The surface this binder covers is a patch of hydrophobic side chains and exposed backbone, bordered by charged residues and spread over helices, a strand and their neighbouring loops. It belongs to the electron transport complex protein RnfG from Bacteroidota. The binder is a 94-residue minibinder that meets it with its second and third helices and the loop between them. Nothing here comes from a binding experiment: every structure and outcome is computed.

Target sequence: MEKKHNITICLGSSCFTRGNDINLEVIKKYIARNGMKDQIDFRGHLCANSCSKGPVLNIDGITYYEVQPDQVEQILSAALNHAVEV

Starting binder: SNMSFMEAVEIAGEEAGRRAADNSRRARREKRRAFRRLGRILKRLMRILVEDLGESFSEEFLYEFFADIIRALGGVSEEAIRAMFNALMDEIMN

The two are predicted to dock like this:
């Protein structure tokens, strides 16, 4: 079955130390709470090119830089648009 | 039968502390504490990646993620990093 969304998280050591470890936990909780595991293709990368602007998160081709944990749910809600289906 | 992950973390932290340029008693204690804290964090995150999100993450990716973070603390041989990773994966998968 095809996934509806693609999320890629940078797990390089720079992004990790800047807070993507916390962001990963928030993302996991969001996906579980909203029952979206089957809809999301979740991947990671260790790319160093953007780690100075970390933490880095890509959702459906859109890259977010300097992502703080308190922004993650807002970003996911807006990007995934999952809660509104009529 | 094999060494637990946190035992491997303790050994790695002790060795890293001895090998550091500043290997004073205080610096070695801080290094061990840093490894212990990082080990607990890595165990939690690896479980998320493997158990909750894992179909998209190859073992090779998981190893490189783990190793990259351990290398940032310094003073750990590649052989020790592999042993730590293997112990962790054994605990998660079993």
């Amino acid at each position: 079955m095809e996934k509806k969304h693609n999320i890629t998280i940078c797990l390089g050591s720079s992004c990790f130390t800047r807070g993507n470890d916390i962001n990963l936990e928030v993302i996991k909780k969001y996906i579980a709470r909203n029952g979206m595991k089957d809809q999301i293709d979740f991947r990671g990368h260790l790319c160093a090119n953007s780690c100075s602007k970390g933490p880095v998160l890509n959702i459906d081709g859109i890259t977010y830089y300097e992502v703080q944990p308190d922004q993650v749910e807002q970003i996911l809600s807006a990007a995934l648009n999952h809660a509104v289906e009529v | 039968s094999n060494m637990s992950f946190m035992e491997a973390v303790e050994i790695a932290g002790e060795e890293a502390g001895r090998r550091a340029a500043d290997n004073s008693r205080r610096a070695r204690r801080e290094k061990r504490r840093a490894f212990r804290r990082l080990g607990r964090i890595l165990k939690r995150l690896m479980r998320i990646l493997v158990e909750d999100l894992g179909e998209s993450f190859s073992e090779e990716f998981l190893y490189e993620f783990f190793a990259d973070i351990i290398r940032a603390l310094g003073g750990v041989s590649e052989e020790a990093i592999r042993a730590m990773f293997n112990a962790l994966m054994d605990e998660i998968m079993n």

At the start, the binder's L38, I41, L45, F65 and I69 gather around the target's F16. The binder's R44 and D52 form salt bridges with the target's E25 and K28, while its F57 and F61 lie along the target strand that runs through F42 to H45. Each trial mutates the running best, which at first is this starting design.

Trial 1 is D52Y, which is predicted to underperform the running best. The aspartate, on binder helix 2, pairs with the positive charge of the target's K28. Tyrosine is neutral and much larger, so losing that salt bridge is a plausible cause, although the variant cannot be placed reliably on the target. D52 stays.

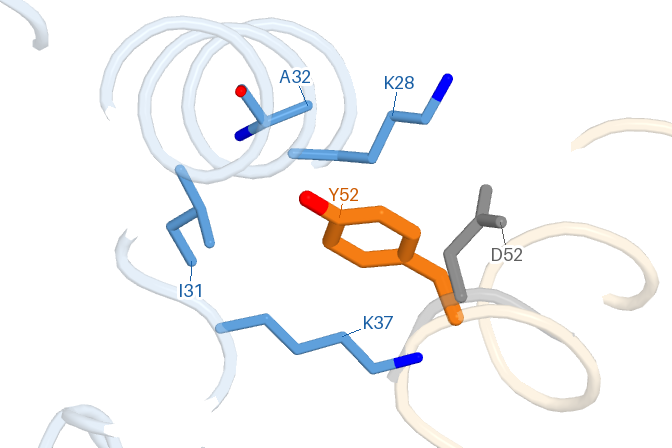
D52Y laid onto the earlier design's pose near target K28, I31, A32 and K37, with the old side chain gray, the new one orange and target residues blue. Each close-up shows one of several predicted models, with close polar atoms joined by dashes; only those that persist from model to model count as bonds in the text.

In trial 2, R44E + I69M produces looser predicted binding than the running best. The binder's R44 pairs with the target's E25, and I69, on helix 3, touches target S13 and F16. A glutamate at 44 would face another negative charge, but with no trustworthy pose and both mutations made together, repulsion is only a guess at the cause.

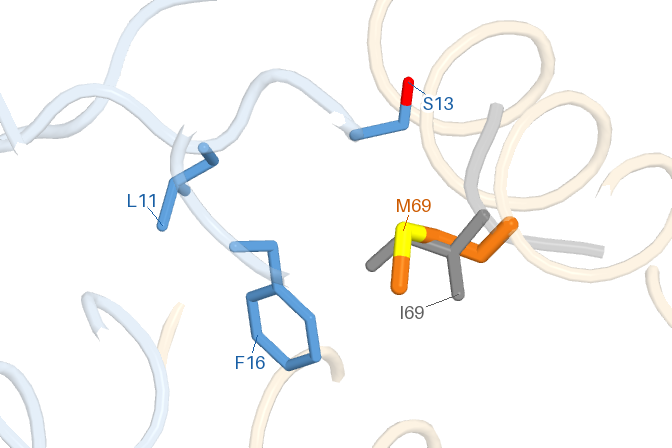
I69M, with target L11, S13 and F16.

Trial 3 is D52E + F65W, which, per the model, probably lowers affinity. Glutamate keeps the charge that suits the target's K28 but carries it on a longer arm. Tryptophan enlarges a helix 3 ring that rests against target L11 and F16. Either could spoil the fit, and the modelled complex is too uncertain to say which.

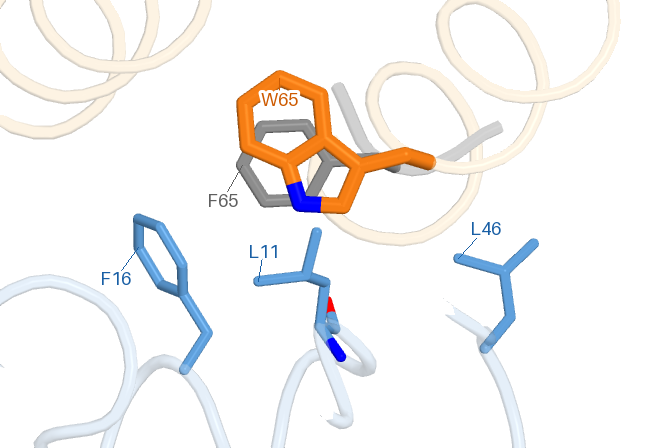
F65W beside target L11, F16 and L46.

With I41R + L53F in place in trial 4, the binder is predicted to hold the target more tightly. Both positions are on helix 2. Isoleucine at 41 only touches the target's F16, whereas arginine keeps that contact, hydrogen bonds to the F16 backbone and forms a salt bridge with target D21. At 53, leucine reaches only target F42, while phenylalanine also spreads across L24, K28 and I31. Both changes look useful, though their shares cannot be separated. This variant becomes the running best.

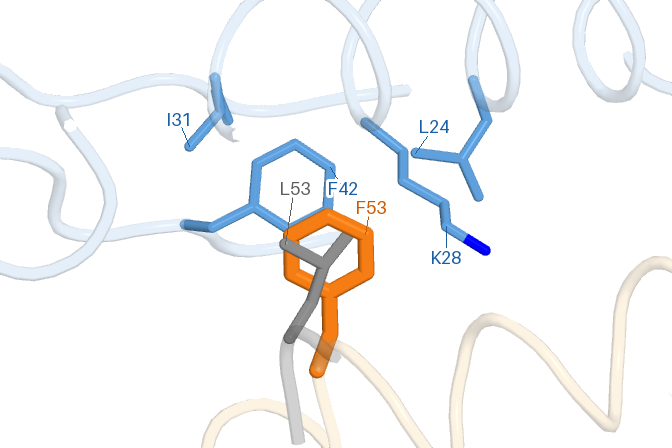
L53F among target L24, K28, I31 and F42.

Trial 5, F65I, is predicted to be strongly affinity-enhancing. In the running best, the phenylalanine contacts target L11, F16 and L46. Isoleucine touches only L11, and the binder's nearby D68 regains a hydrogen bond to target S13 that it lost in the previous trial. A large gain from less contact suggests that the ring crowds this spot and a smaller hydrophobic residue lets helix 3 sit better. I65 is carried forward.

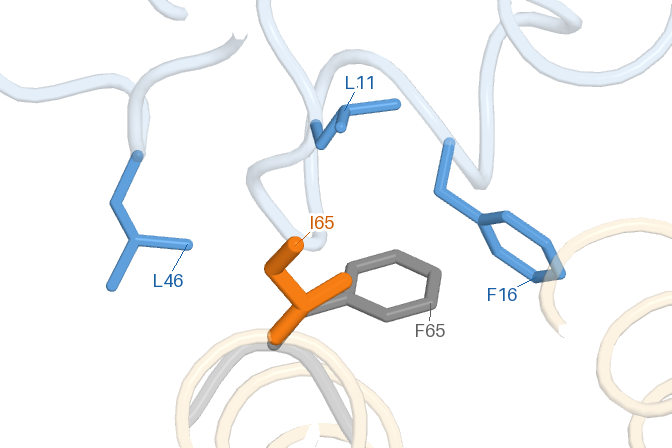
F65I, with target L11, F16 and L46.

Trial 6, R41Y + D68T, is predicted to fall far short of the running best. The binder's R41 bonds to the target's F16 backbone and D21, and its D68 hydrogen bonds to target S13. Tyrosine cannot form the salt bridge, and threonine is uncharged and has less reach than aspartate. No dependable pose emerges, so the loss of these polar anchors is an inference.

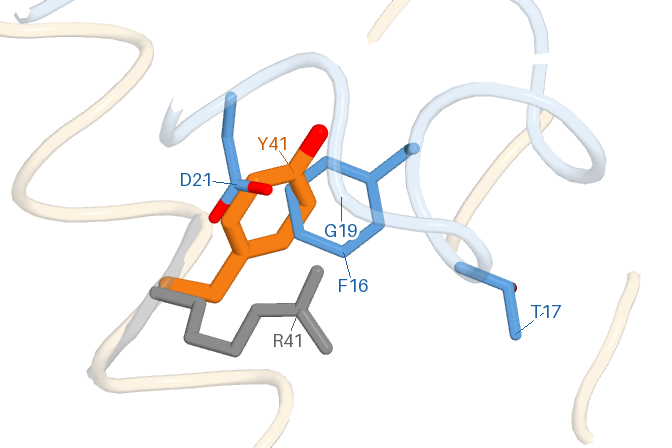
R41Y laid onto the earlier design's pose, with target F16, T17, G19 and D21.

In trial 7, F57M + F61W gives much looser computed binding than the running best. The binder's loop residue F57 lies on target L11, F42 and G44, and methionine retains only F42. On helix 3, tryptophan at 61 adds a hydrogen bond to the target's G44 backbone but lets go of L46. A salt bridge from binder E55 to target K37 also disappears. The new bond apparently cannot repay these losses.

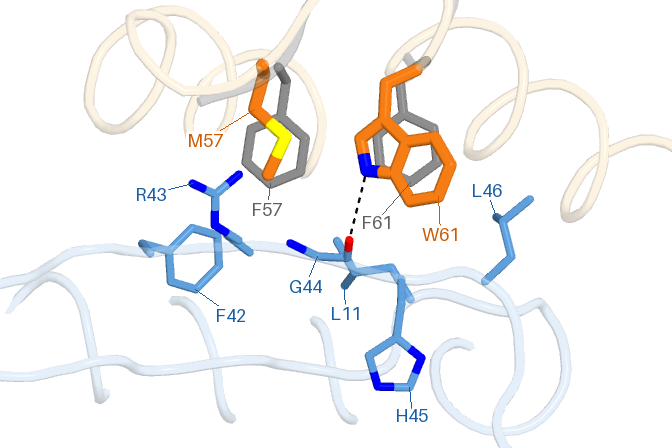
F57M + F61W, with target L11, F42, R43, G44, H45 and L46.

Trial 8 is F61W + I65Y, which the model expects to lower affinity sharply. The tryptophan trades target L46 for L11, and the tyrosine touches both. Farther away, the binder's F53 slips off target L24 and I31, and its E55 loses target K37. Larger rings may be shifting the binder, which would fit the earlier preference for less bulk at 65, but neither mutation is tested alone.

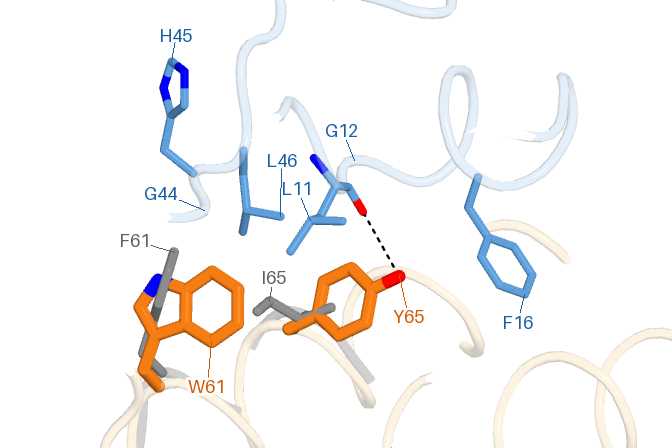
F61W + I65Y near target L11, G12, F16, G44, H45 and L46.

Once E14A + L45A is introduced in trial 9, the binder is expected to bind more tightly. Position 14, on helix 1, makes no lasting target contact either way. On helix 2, leucine at 45 touches target F16 and D21, and alanine keeps only F16. Meanwhile the binder's R41 gains a hydrogen bond to the target's T17 backbone, and its L42 meets target F16. Trimming 45 may let these neighbours settle closer, though a contribution from 14 cannot be excluded. Both mutations join the running best.

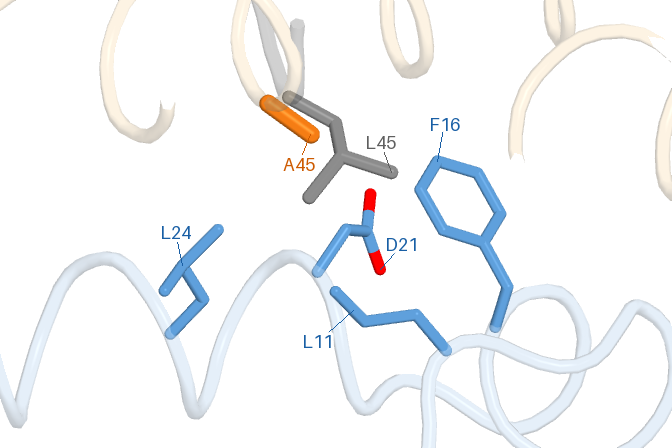
L45A, with target L11, F16, D21 and L24.

Trial 10, V50R, comes out as affinity-neutral in the prediction. Neither valine nor arginine at this helix 2 position engages the target consistently, which probably explains why such a big change in chemistry matters so little. The running best keeps V50.

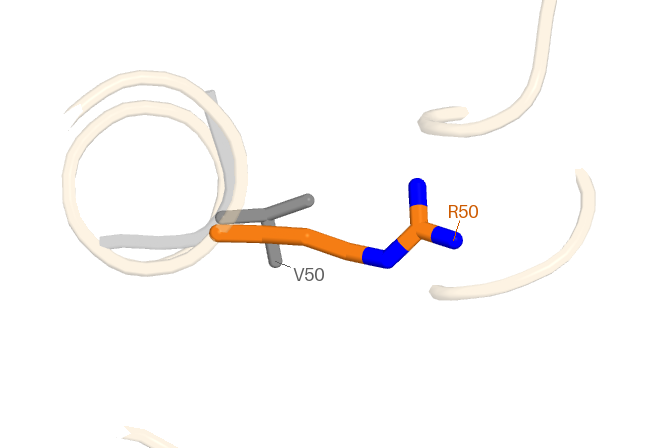
V50R, with no target residue close enough to draw.

Trial 11, I48K, is predicted to underperform the running best by a wide margin. From helix 2, the isoleucine lies across the target's L24, E25 and K28. Lysine touches only E25, and the binder's F57 also loses target L11. Despite the charges around it, this spot seems to reward hydrophobic packing against the leucine and the carbon stems of the glutamate and lysine.

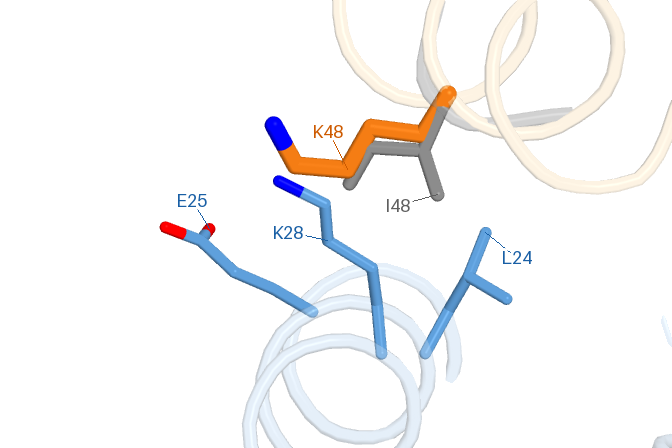
I48K facing target L24, E25 and K28.

In trial 12, F57S produces looser modelled binding than the running best. The phenylalanine spans target L11, F42, R43 and G44, while serine keeps no stable hold on any of them. Glycine has no side chain and leaves the strand open to a flat ring, a surface that serine is presumably too small and polar to cover.

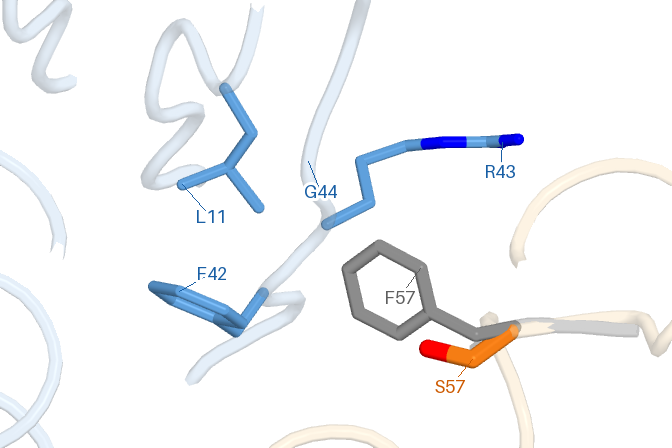
F57S, with target L11, F42, R43 and G44.

Trial 13 is I69W, and according to the model it probably reduces affinity. Tryptophan keeps the isoleucine's contacts with target S13 and F16 and adds a hydrogen bond to the L11 backbone. However, the binder's R41 loses its bond to target T17, and its F53 leaves target L24. Making room for the large ring may cost more elsewhere than it earns locally.

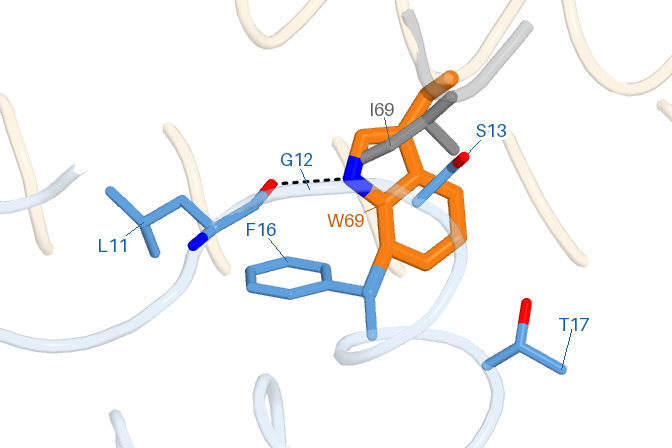
I69W beside target L11, G12, S13, F16 and T17.

With I48S + A72Q in trial 14, the binder is predicted to bind more loosely. Serine replaces the isoleucine's packing with hydrogen bonds to target E25 and K28, and no longer reaches L24. On helix 3, alanine at 72 only grazes target S13, while glutamine rests against it and hydrogen bonds to it. Exposed hydrogen bonds compete with water, so these may be poor compensation for the lost hydrophobic contact.

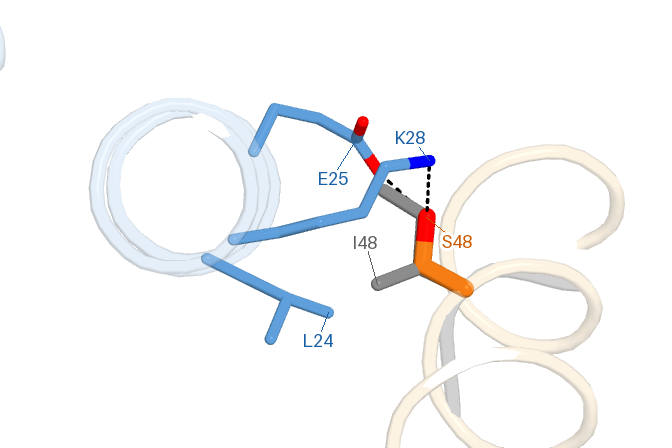
I48S, with target L24, E25 and K28.

Trial 15, R41Y + F53L, is computed to be strongly affinity-reducing. In the running best, R41 engages target F16, T17 and D21, and F53 touches target L24, K28, I31, K37 and F42. The variant's placement is unresolved, but removing both the charge and the broad ring undoes the chemistry introduced in trial 4, and the outcome reverses with it.

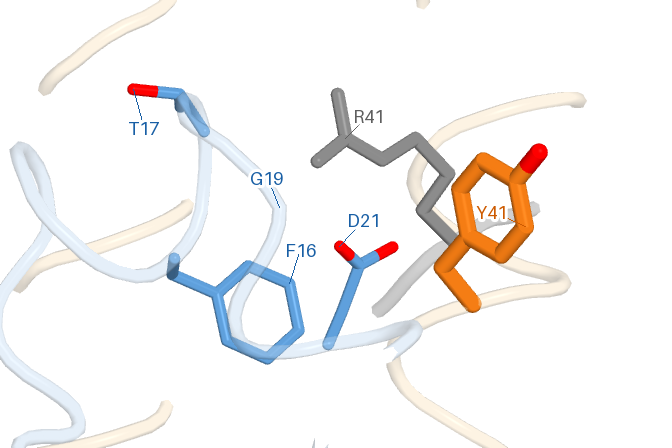
R41Y near target F16, T17, G19 and D21.

In trial 16, A14E + I69N yields predicted binding about equivalent to the running best. Binder position 14 again stays clear of the target. Asparagine at 69 preserves contact with target S13 and F16 and bonds to the L11 backbone, while the binder's F53 and F57 lose target L24 and L11, respectively. Position 69 seems to tolerate polarity in a side chain of similar size. Neither mutation is kept.

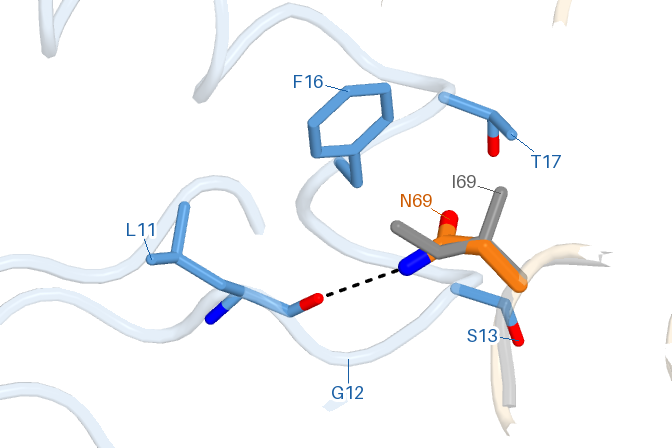
I69N, with target L11, G12, S13, F16 and T17.

Trial 17 is R41E + I48G, which the model suggests greatly lowers affinity. Glutamate puts a negative charge where arginine pairs with the target's D21. Glycine removes the side chain that covers target L24, E25 and K28, and it also tends to destabilize helices. Any of these could contribute, but there is no reliable pose to check them against.

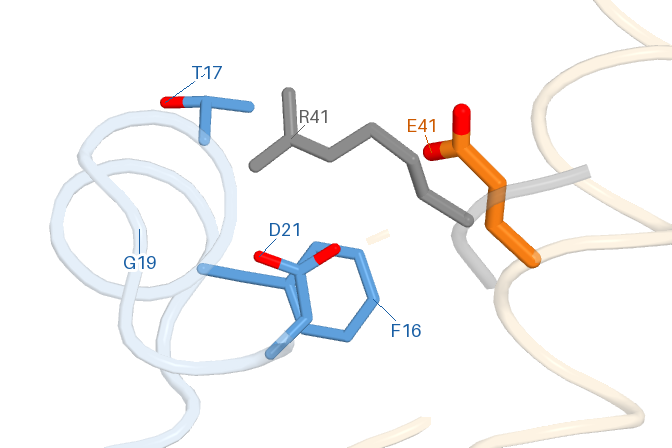
R41E beside target F16, T17, G19 and D21.

Once L42A + F57Q is made in trial 18, the binder is expected to bind far more loosely. Alanine at 42, on helix 2, scarcely reaches the target's F16, on which the leucine rests. Glutamine at 57 keeps target R43 and hydrogen bonds to the G44 backbone, but gives up L11 and F42. Hydrophobic cover thins in separate parts of the interface, and the new polar contacts do not appear to replace it.

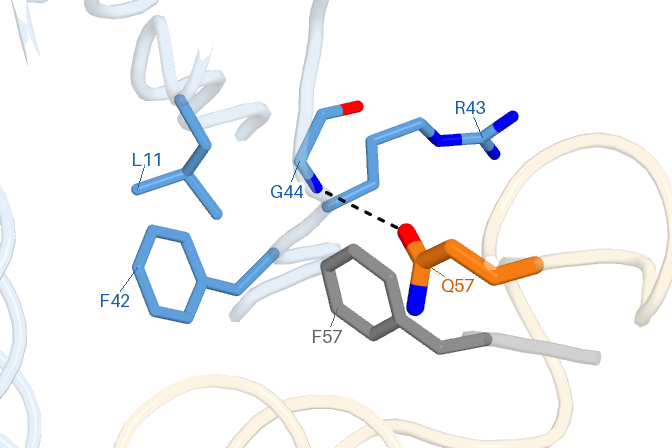
F57Q, with target L11, F42, R43 and G44.

Trial 19, D68T + I69Y, is predicted to be markedly affinity-reducing. Aspartate at 68 hydrogen bonds to the target's S13 backbone, whereas threonine makes no persistent contact. Tyrosine at 69 keeps target S13 and F16, extends to L11 and G12, and bonds to the L11 backbone. As with tryptophan there, the binder's F53 loses target L24. The missing anchor, the added bulk or both may be responsible.

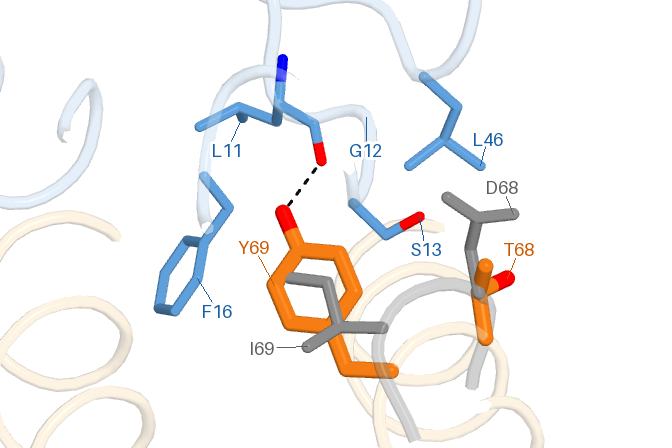
D68T + I69Y near target L11, G12, S13, F16 and L46.

The best design overall is the one from trial 9, which carries E14A + I41R + L45A + L53F + F65I. It is predicted to bind far better than the start, and its interface is modelled with confidence.

Final binder: SNMSFMEAVEIAGAEAGRRAADNSRRARREKRRAFRRLGRRLKRAMRILVEDFGESFSEEFLYEIFADIIRALGGVSEEAIRAMFNALMDEIMN

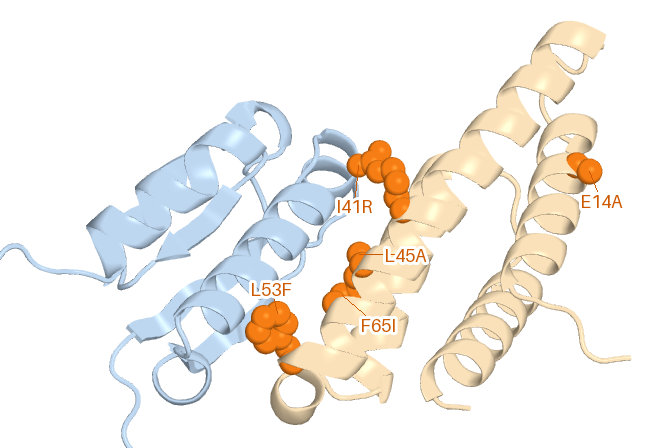
The whole final complex, with the target pale blue, the binder pale orange and the side chains that differ from the start as orange spheres.

For this target, the predictions favor well-fitted hydrophobic contacts flanked by polar anchors. The clearest needs, each backed by a single mutation, are a hydrophobic residue such as isoleucine at binder position 48 over the target's L24, phenylalanine at 57 along the target strand, and isoleucine in preference to a ring at 65, beside target L11. Paired mutations also support arginine at 41 for the target's D21 and nearby backbone, phenylalanine at 53 and 61, and aspartate at 68 for target S13. Aspartate at 52 suits target K28. Around the target's F16, the favored arrangement has leucines at binder positions 38 and 42, a small residue at 45 and a medium-sized one at 69.

The predictions disfavor large rings at binder positions 65 and 69, as well as the variants that put acidic residues opposite the target's D21 or E25. They also argue against trading the packing at binder positions 48 and 57 for polar side chains, even when those bring new hydrogen bonds.